Engineer: The target is a C39 family peptidase from Eubacteriales.

Target sequence: MLDSVCGPLTYYNQSDARWGSFLYGGKDPLSTYGCGPTVMAMVVTSLTGNQVLPPDMAAWAAENKSWAPGQGSYHRLILDSALAYGLTAAPVKDYTVQGLADALNSGHLVVALMKKGHFTQNGHFIILTRFTEGGMIKIADANQYDNSLIDWDPSLILKELNYHASNGGPLWMIGPPS

Starting binder: MEEVLVIVDWRGKEYVVDVTIDPDDANNMTIKSAWLSEDPSIRLSDEEIEEVAKDPDFLDDLKSQIFTP

Co-folded model of the target and the binder:
């Protein structure tokens, strides 16, 4: 469990022995290709209180045109899965520290798509969970749990976003059922 | 085959790139055509398409707009 502005966040690691070898779409191990389904499994479980595991979300994604065989997930996964599970979801268009603060402090988790940098070499979804008292930001990282223990500079997060993301990215705010 | 339009910077100019993706293997992509965003009548030649199809930086940027591992 991690802390967030929406209360406790259930943490899943995409390489967990329970499901890291589960085949996304029947072909692609979650440990390598599963950051999208794992992130959205965390978001849905935490905001609904109903357990959705990474394999459950991966199965949903494969059945709903969100799995990209050999490449992970299409970006439509974020909005489409959030809405399918009854959550509110919208892009965050204010790419400033205040824009992140407004999204989080109005009762949302924020899914962020990162480009090559501190979090990834080839693209990665993370969850922004809260600001600290010192003005830093906390995350949930489905691939590298220890990144969830670090206080991150929100300006670094904004610098490393994939601004070419599709389907409302690179920032999506996601809230509990209306 | 799924068809996607993406925007990629190449040689200081912005191009709209028309890509087809194999629904069974997203590593299998074909760049069908590309044109300047500001003037669609200006298109990459067949030789330029072959060139960008071999450019790892161009391909990485293109993939990052469509999917995430």
């Amino acid at each position: 469990m991690l802390d967030s502005v929406c209360g406790p966040l259930t943490y899943y690691n995409q390489s967990d022995a329970r499901w890291g070898s589960f085949l996304y779409g029947g072909k692609d191990p979650l440990s390598t290709y599963g950051c999208g389904p794992t992130v959205m499994a965390m978001v849905v479980t935490s905001l609904t209180g109903n357990q959705v595991l990474p394999p459950d979300m991966a199965a949903w994604a494969a059945e709903n045109k969100s799995w990209a065989p050999g490449q992970g997930s299409y970006h439509r996964l974020i909005l489409d899965s959030a809405l399918a599970y009854g959550l509110t979801a919208a892009p965050v268009k204010d790419y400033t520290v205040q824009g992140l603060a407004d999204a989080l402090n109005s009762g949302h988790l924020v899914v962020a798509l990162m480009k090559k940098g501190h979090f990834t070499q080839n693209g990665h979804f993370i969850i922004l969970t809260r600001f600290t008292e010192g003005g830093m930001i906390k995350i949930a990282d489905a691939n590298q749990y220890d990144n969830s223990l670090i206080d991150w500079d929100p300006s670094l997060i904004l610098k490393e976003l994939n601004y070419h993301a599709s389907n409302g990215g690179p920032l999506w705010m996601i809230g509990p059922p209306s | 085959m799924e068809e996607v339009l993406v925007i990629v910077d190449w040689r200081g100019k912005e191009y709209v790139v028309d890509v087809t993706i194999d629904p069974d293997d997203a590593n299998n992509m074909t760049i069908k055509s590309a044109w300047l965003s500001e003037d669609p009548s200006i298109r990459l030649s067949d030789e330029e398409i072959e060139e960008v199809a071999k450019d790892p930086d161009f391909l990485d940027d293109l993939k990052s707009q469509i999917f995430t591992p």

Analyst: All structures and binding outcomes here are computed, not measured.

Engineer: The first design makes D24E and D25N in a binder loop. Both aspartates graze target P69, and D24 also grazes target K27. Is the pair harmful or helpful?

Analyst: Neither; it is predicted to be roughly neutral. The new residues stay just as peripheral, so their length and charge probably matter little. The starting binder remains the parent.

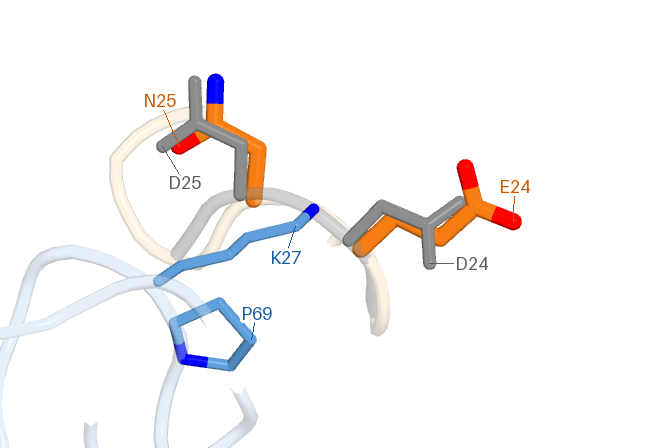
D24E and D25N near target K27 and P69, with old side chains gray, new ones orange and target residues blue. Throughout, dashed lines are the polar contacts of just the one model drawn; the text follows the consensus of the predictions, so the two can differ.

Engineer: Take D25G, S64F and F67E. Binder S64 has a backbone hydrogen bond with target N162, and F67 rests against target A68, Q71 and Y74. Upgrade or downgrade?

Analyst: A large predicted downgrade, with no reliable bound arrangement. Putting a charge where an aromatic ring fits is a plausible cause, but the substitutions cannot be separated.

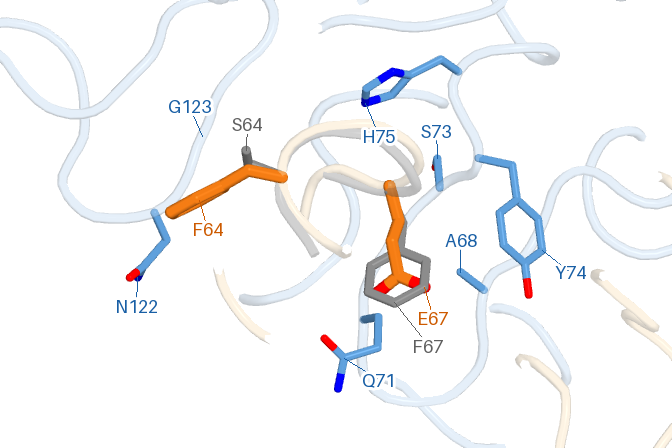
F67E and S64F, with target residues including A68, Q71 and Y74.

Engineer: Do K63A, Q65L and T68N make the binder stick better? K63 skims target Q71, and Q65 hydrogen-bonds to target H164 and S166. Binder T68 bonds to target S73 and H75, nestling among L113, G123, H124 and F125.

Analyst: No, predicted binding worsens. Binder L65 still touches H164 but loses that hydrogen bond, while N68 trades the H75 bond for one to H124's backbone. Either could contribute.

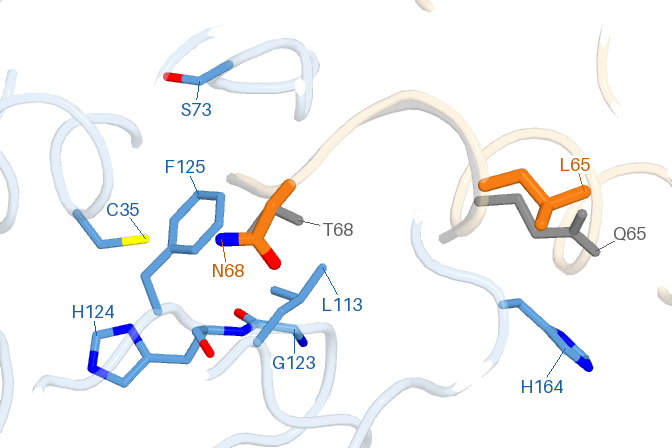
T68N and Q65L, with target residues including S73, H124, F125 and H164.

Engineer: Were the binder to carry Q65G alone, removing the helix side chain that lies against target H164, how would it fare?

Analyst: Likely better than the parent in the model, so it becomes the new parent. Binder G65 makes backbone hydrogen bonds with target H75 and S166, including a new backbone-to-backbone link with S166. Shedding the side chain may let the helix settle closer.

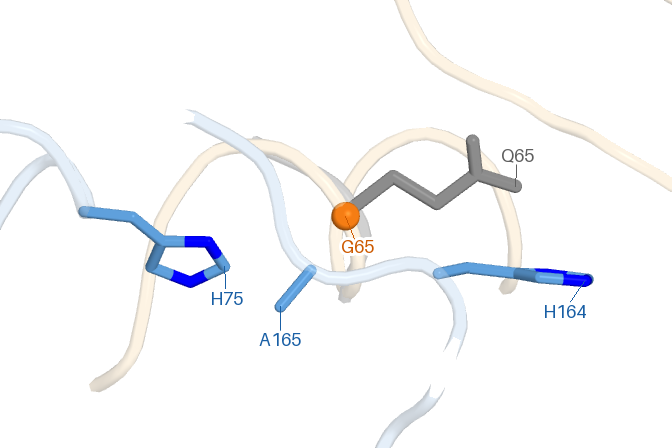
Q65G beside target H75, H164 and A165.

Engineer: Does binding get worse or better with T68S, which removes a methyl from the binder threonine near target L113 and F125?

Analyst: Most likely neither, by prediction. Serine keeps the backbone bond to target S73 and contact with F125, but loses the H75 bond and other packing. New bonds to the backbones of target H124 and, through binder P69, target C35 may compensate. The parent stays.

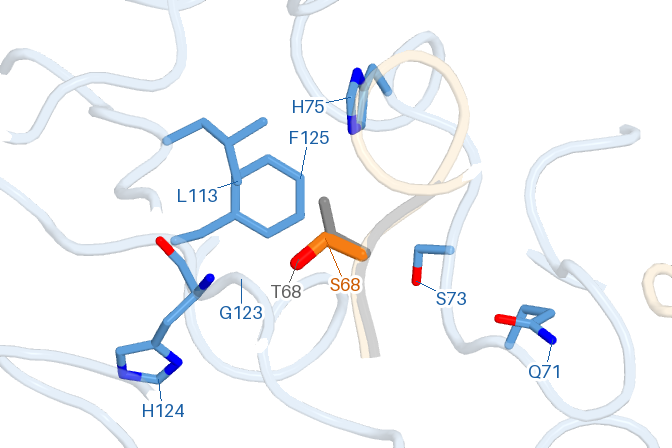
T68S, with target residues including S73, H75, H124 and F125.

Engineer: Binder I66 leans on target Y74 and pairs backbones with target H75. State how I66N alters the interaction.

Analyst: The predicted interaction is greatly diminished. The H75 bond survives, but the Y74 packing goes, as does a backbone bond between binder I7 and target H164. A polar amide probably suits this hydrophobic spot poorly.

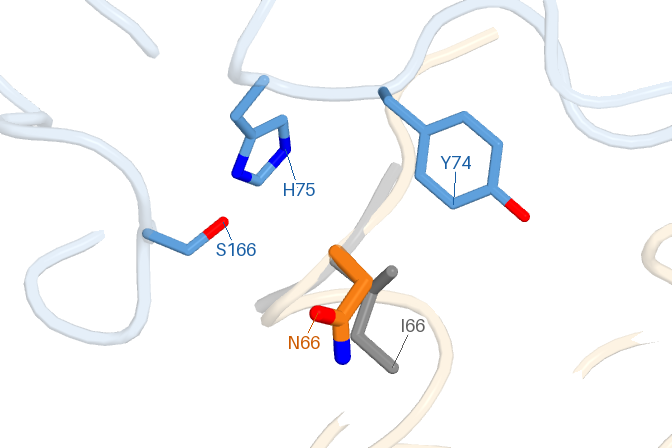
I66N beside target Y74, H75 and S166.

Engineer: Are D24E and F67P harmful or helpful? They replace the binder aspartate near target K27 and the ring beside target Y74.

Analyst: Very harmful, the model suggests. Proline touches the same target residues, but the binder shifts, and its I7 and A26 lose contact with target H164 and A68, respectively. Since D24E was tolerated earlier, I suspect proline's rigid backbone and the missing aromatic ring.

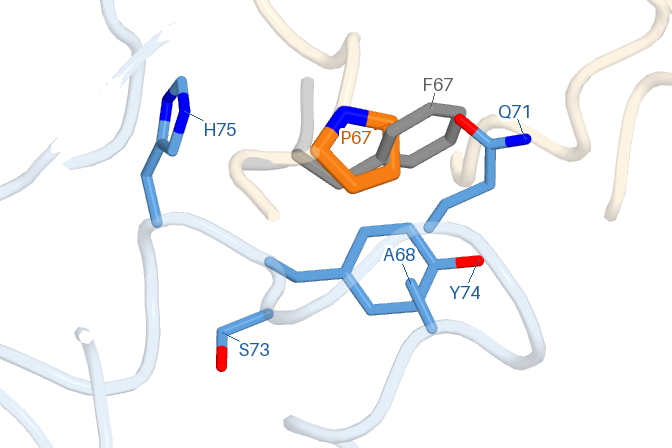
F67P, with target residues including A68, Q71 and Y74.

Engineer: Are G65T, F67Y and T68N an upgrade or a downgrade? The old binder residues contact target S166, Y74 and F125, respectively, among others.

Analyst: Neither; a sideways move in the prediction, leaving the parent unchanged. Binder T65 keeps the backbone bonds and touches target H164, Y67 packs as phenylalanine did, and N68 holds target S73 and H75. Preserving those contacts may explain the tolerance.

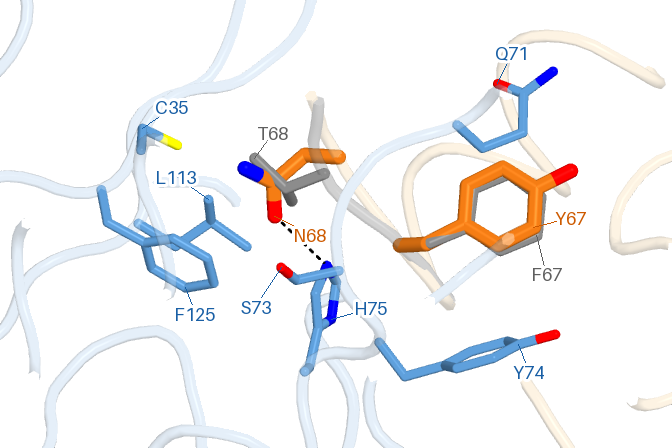
T68N and F67Y, with target residues including S73, Y74, H75 and F125.

Engineer: Does G65L make the binder stick better? The glycine bonds through its backbone to target H75 and S166.

Analyst: No, modelled binding is worse. Leucine reaches target H164, but the S166 bonds disappear, along with binder I7's bond to H164. Its bulk probably obstructs a close backbone approach that threonine allowed.

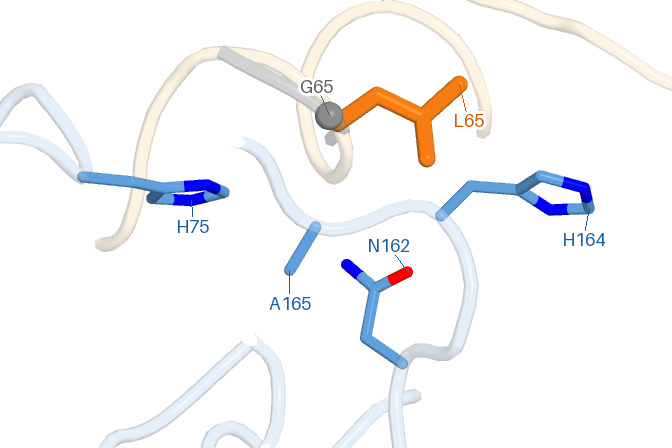
G65L beside target H75, N162, H164 and A165.

Engineer: Were the binder to carry K63Y, replacing a helix lysine that only brushes target Q71, how would it fare?

Analyst: Likely worse than the parent, as computed. Tyrosine finds no lasting contact with the target, and the contacts do not explain the decline.

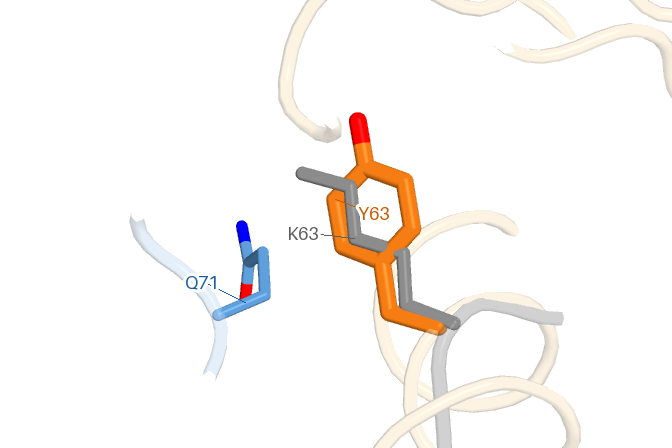
K63Y near target Q71.

Engineer: Is binding worse or better with E2S, I7V and I66L? Binder E2 grazes target K65, I7 touches and bonds to target H164, and I66 contacts target Y74 and H75.

Analyst: Most likely neither, in the model. Binder S2 has no steady contact, V7 keeps the packing without the bond, and L66 makes only glancing contacts. Leucine may be tolerated where asparagine was not because it stays hydrophobic. None is carried forward.

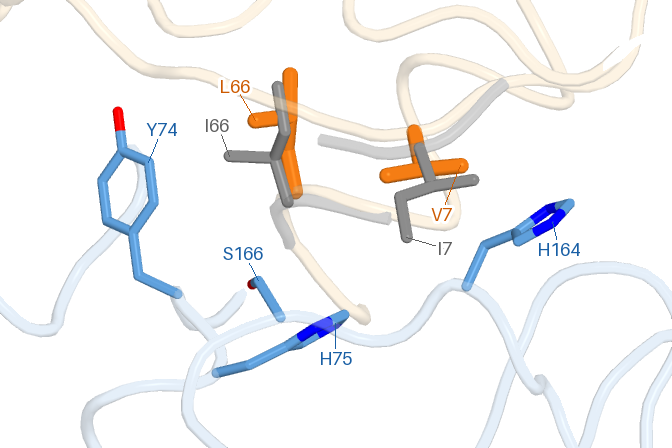
I66L and I7V beside target Y74, H75, H164 and S166.

Engineer: State how V4F with I66L alters the interaction. Binder V4, on the first strand, has no steady target contact, while I66 lies against target Y74.

Analyst: The predicted interaction is enhanced, and both join the parent. Binder F4 now meets Y74, while L66 gives up that packing but keeps the backbone bond to target H75. Contact between the aromatic rings plausibly helps, though V4F is never seen alone.

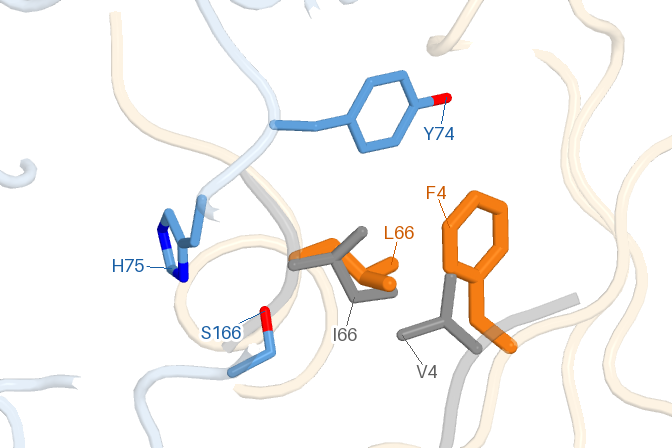
I66L and V4F beside target Y74, H75 and S166.

Engineer: Are I21N, D24K and N27G harmful or helpful? Binder I21, on the second strand, brushes target Y74. D24 skims target K27 and P69, and binder N27 touches and hydrogen-bonds to target Q71.

Analyst: Helpful, by prediction, and all three are carried forward. Binder N21 hydrogen-bonds to Y74, K24 remains peripheral, and G27 loses the Q71 bond. The new bond or a more flexible loop could contribute, but neither is isolated.

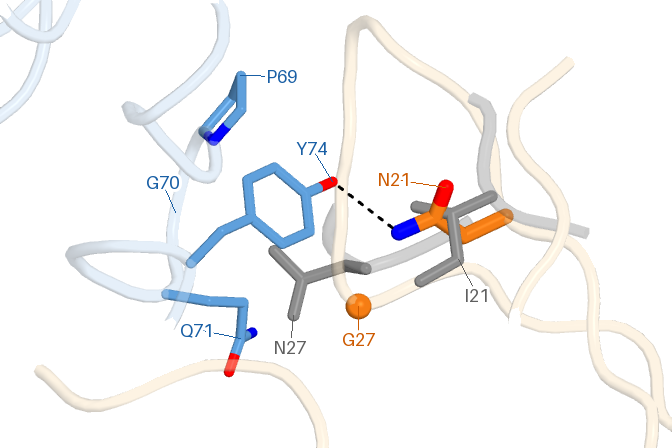
N27G and I21N beside target P69, G70, Q71 and Y74.

Engineer: Are I7T and N21V an upgrade or a downgrade? Binder I7 sits against target H164, and N21 bonds to target Y74.

Analyst: Neither; a predicted sideways move, so the parent stands. Valine loses the Y74 bond, while binder T7 and D9 hydrogen-bond to H164 and binder E14 touches it. Gains may offset losses, or the Y74 bond may matter little.

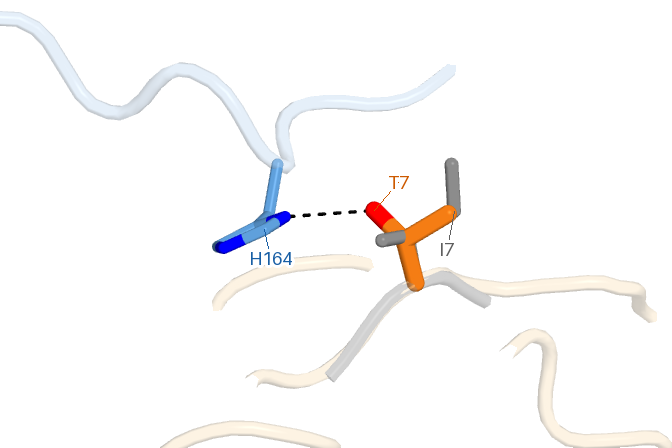
I7T beside target H164.

Engineer: Do N21Q and G65V make the binder stick better? N21 bonds to target Y74, and G65 to target H75 and S166.

Analyst: No, expected binding worsens. Glutamine keeps the Y74 bond and valine touches target H164, but the backbone-to-backbone links from binder 65 to S166 and binder L66 to H75 vanish. Valine may disturb the helix's fit, although similarly shaped threonine kept its link, and N21Q could contribute.

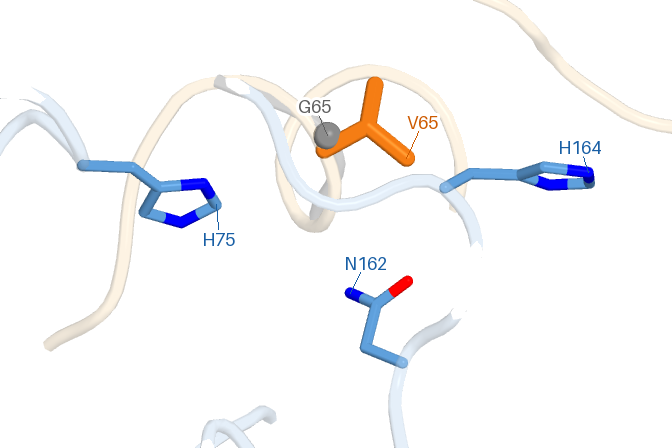
G65V beside target H75, N162 and H164.

Engineer: Which design is best overall, and what does this target want?

Analyst: The best carries V4F, I21N, D24K, N27G, Q65G and I66L. Its predicted binding is far better than the starting binder's, with a confidently modelled interface.

Final binder: MEEFLVIVDWRGKEYVVDVTNDPKDAGNMTIKSAWLSEDPSIRLSDEEIEEVAKDPDFLDDLKSGLFTP

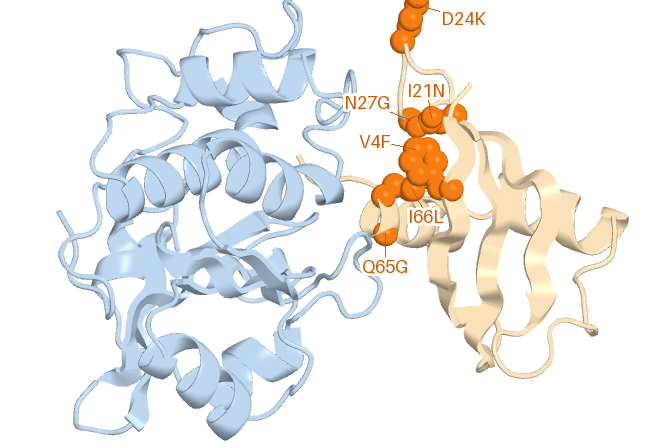
The whole final complex, with the target pale blue, the binder pale orange and side chains that differ from the start as orange spheres.

Analyst: The predictions favor close backbone bonding from binder positions 64 to 68 to target N162, S166, H75 and S73. On the binder, they prefer glycine at 65, hydrophobic isoleucine or leucine at 66, an aromatic ring at 67, and a compact polar residue at 68, near target F125.

Around that core, binder F4 and N21 engage target Y74, though their individual value is uncertain. Binder I7 and D9 meet target H164, and binder A26 holds the target loop around P69. Binder positions 24 and 25 appear permissive.

The predictions argue against binder substitutions to tyrosine at 63, leucine at 65 and asparagine at 66. Valine at 65 and glutamate or proline at 67 also look unfavorable, though each appears only alongside other substitutions.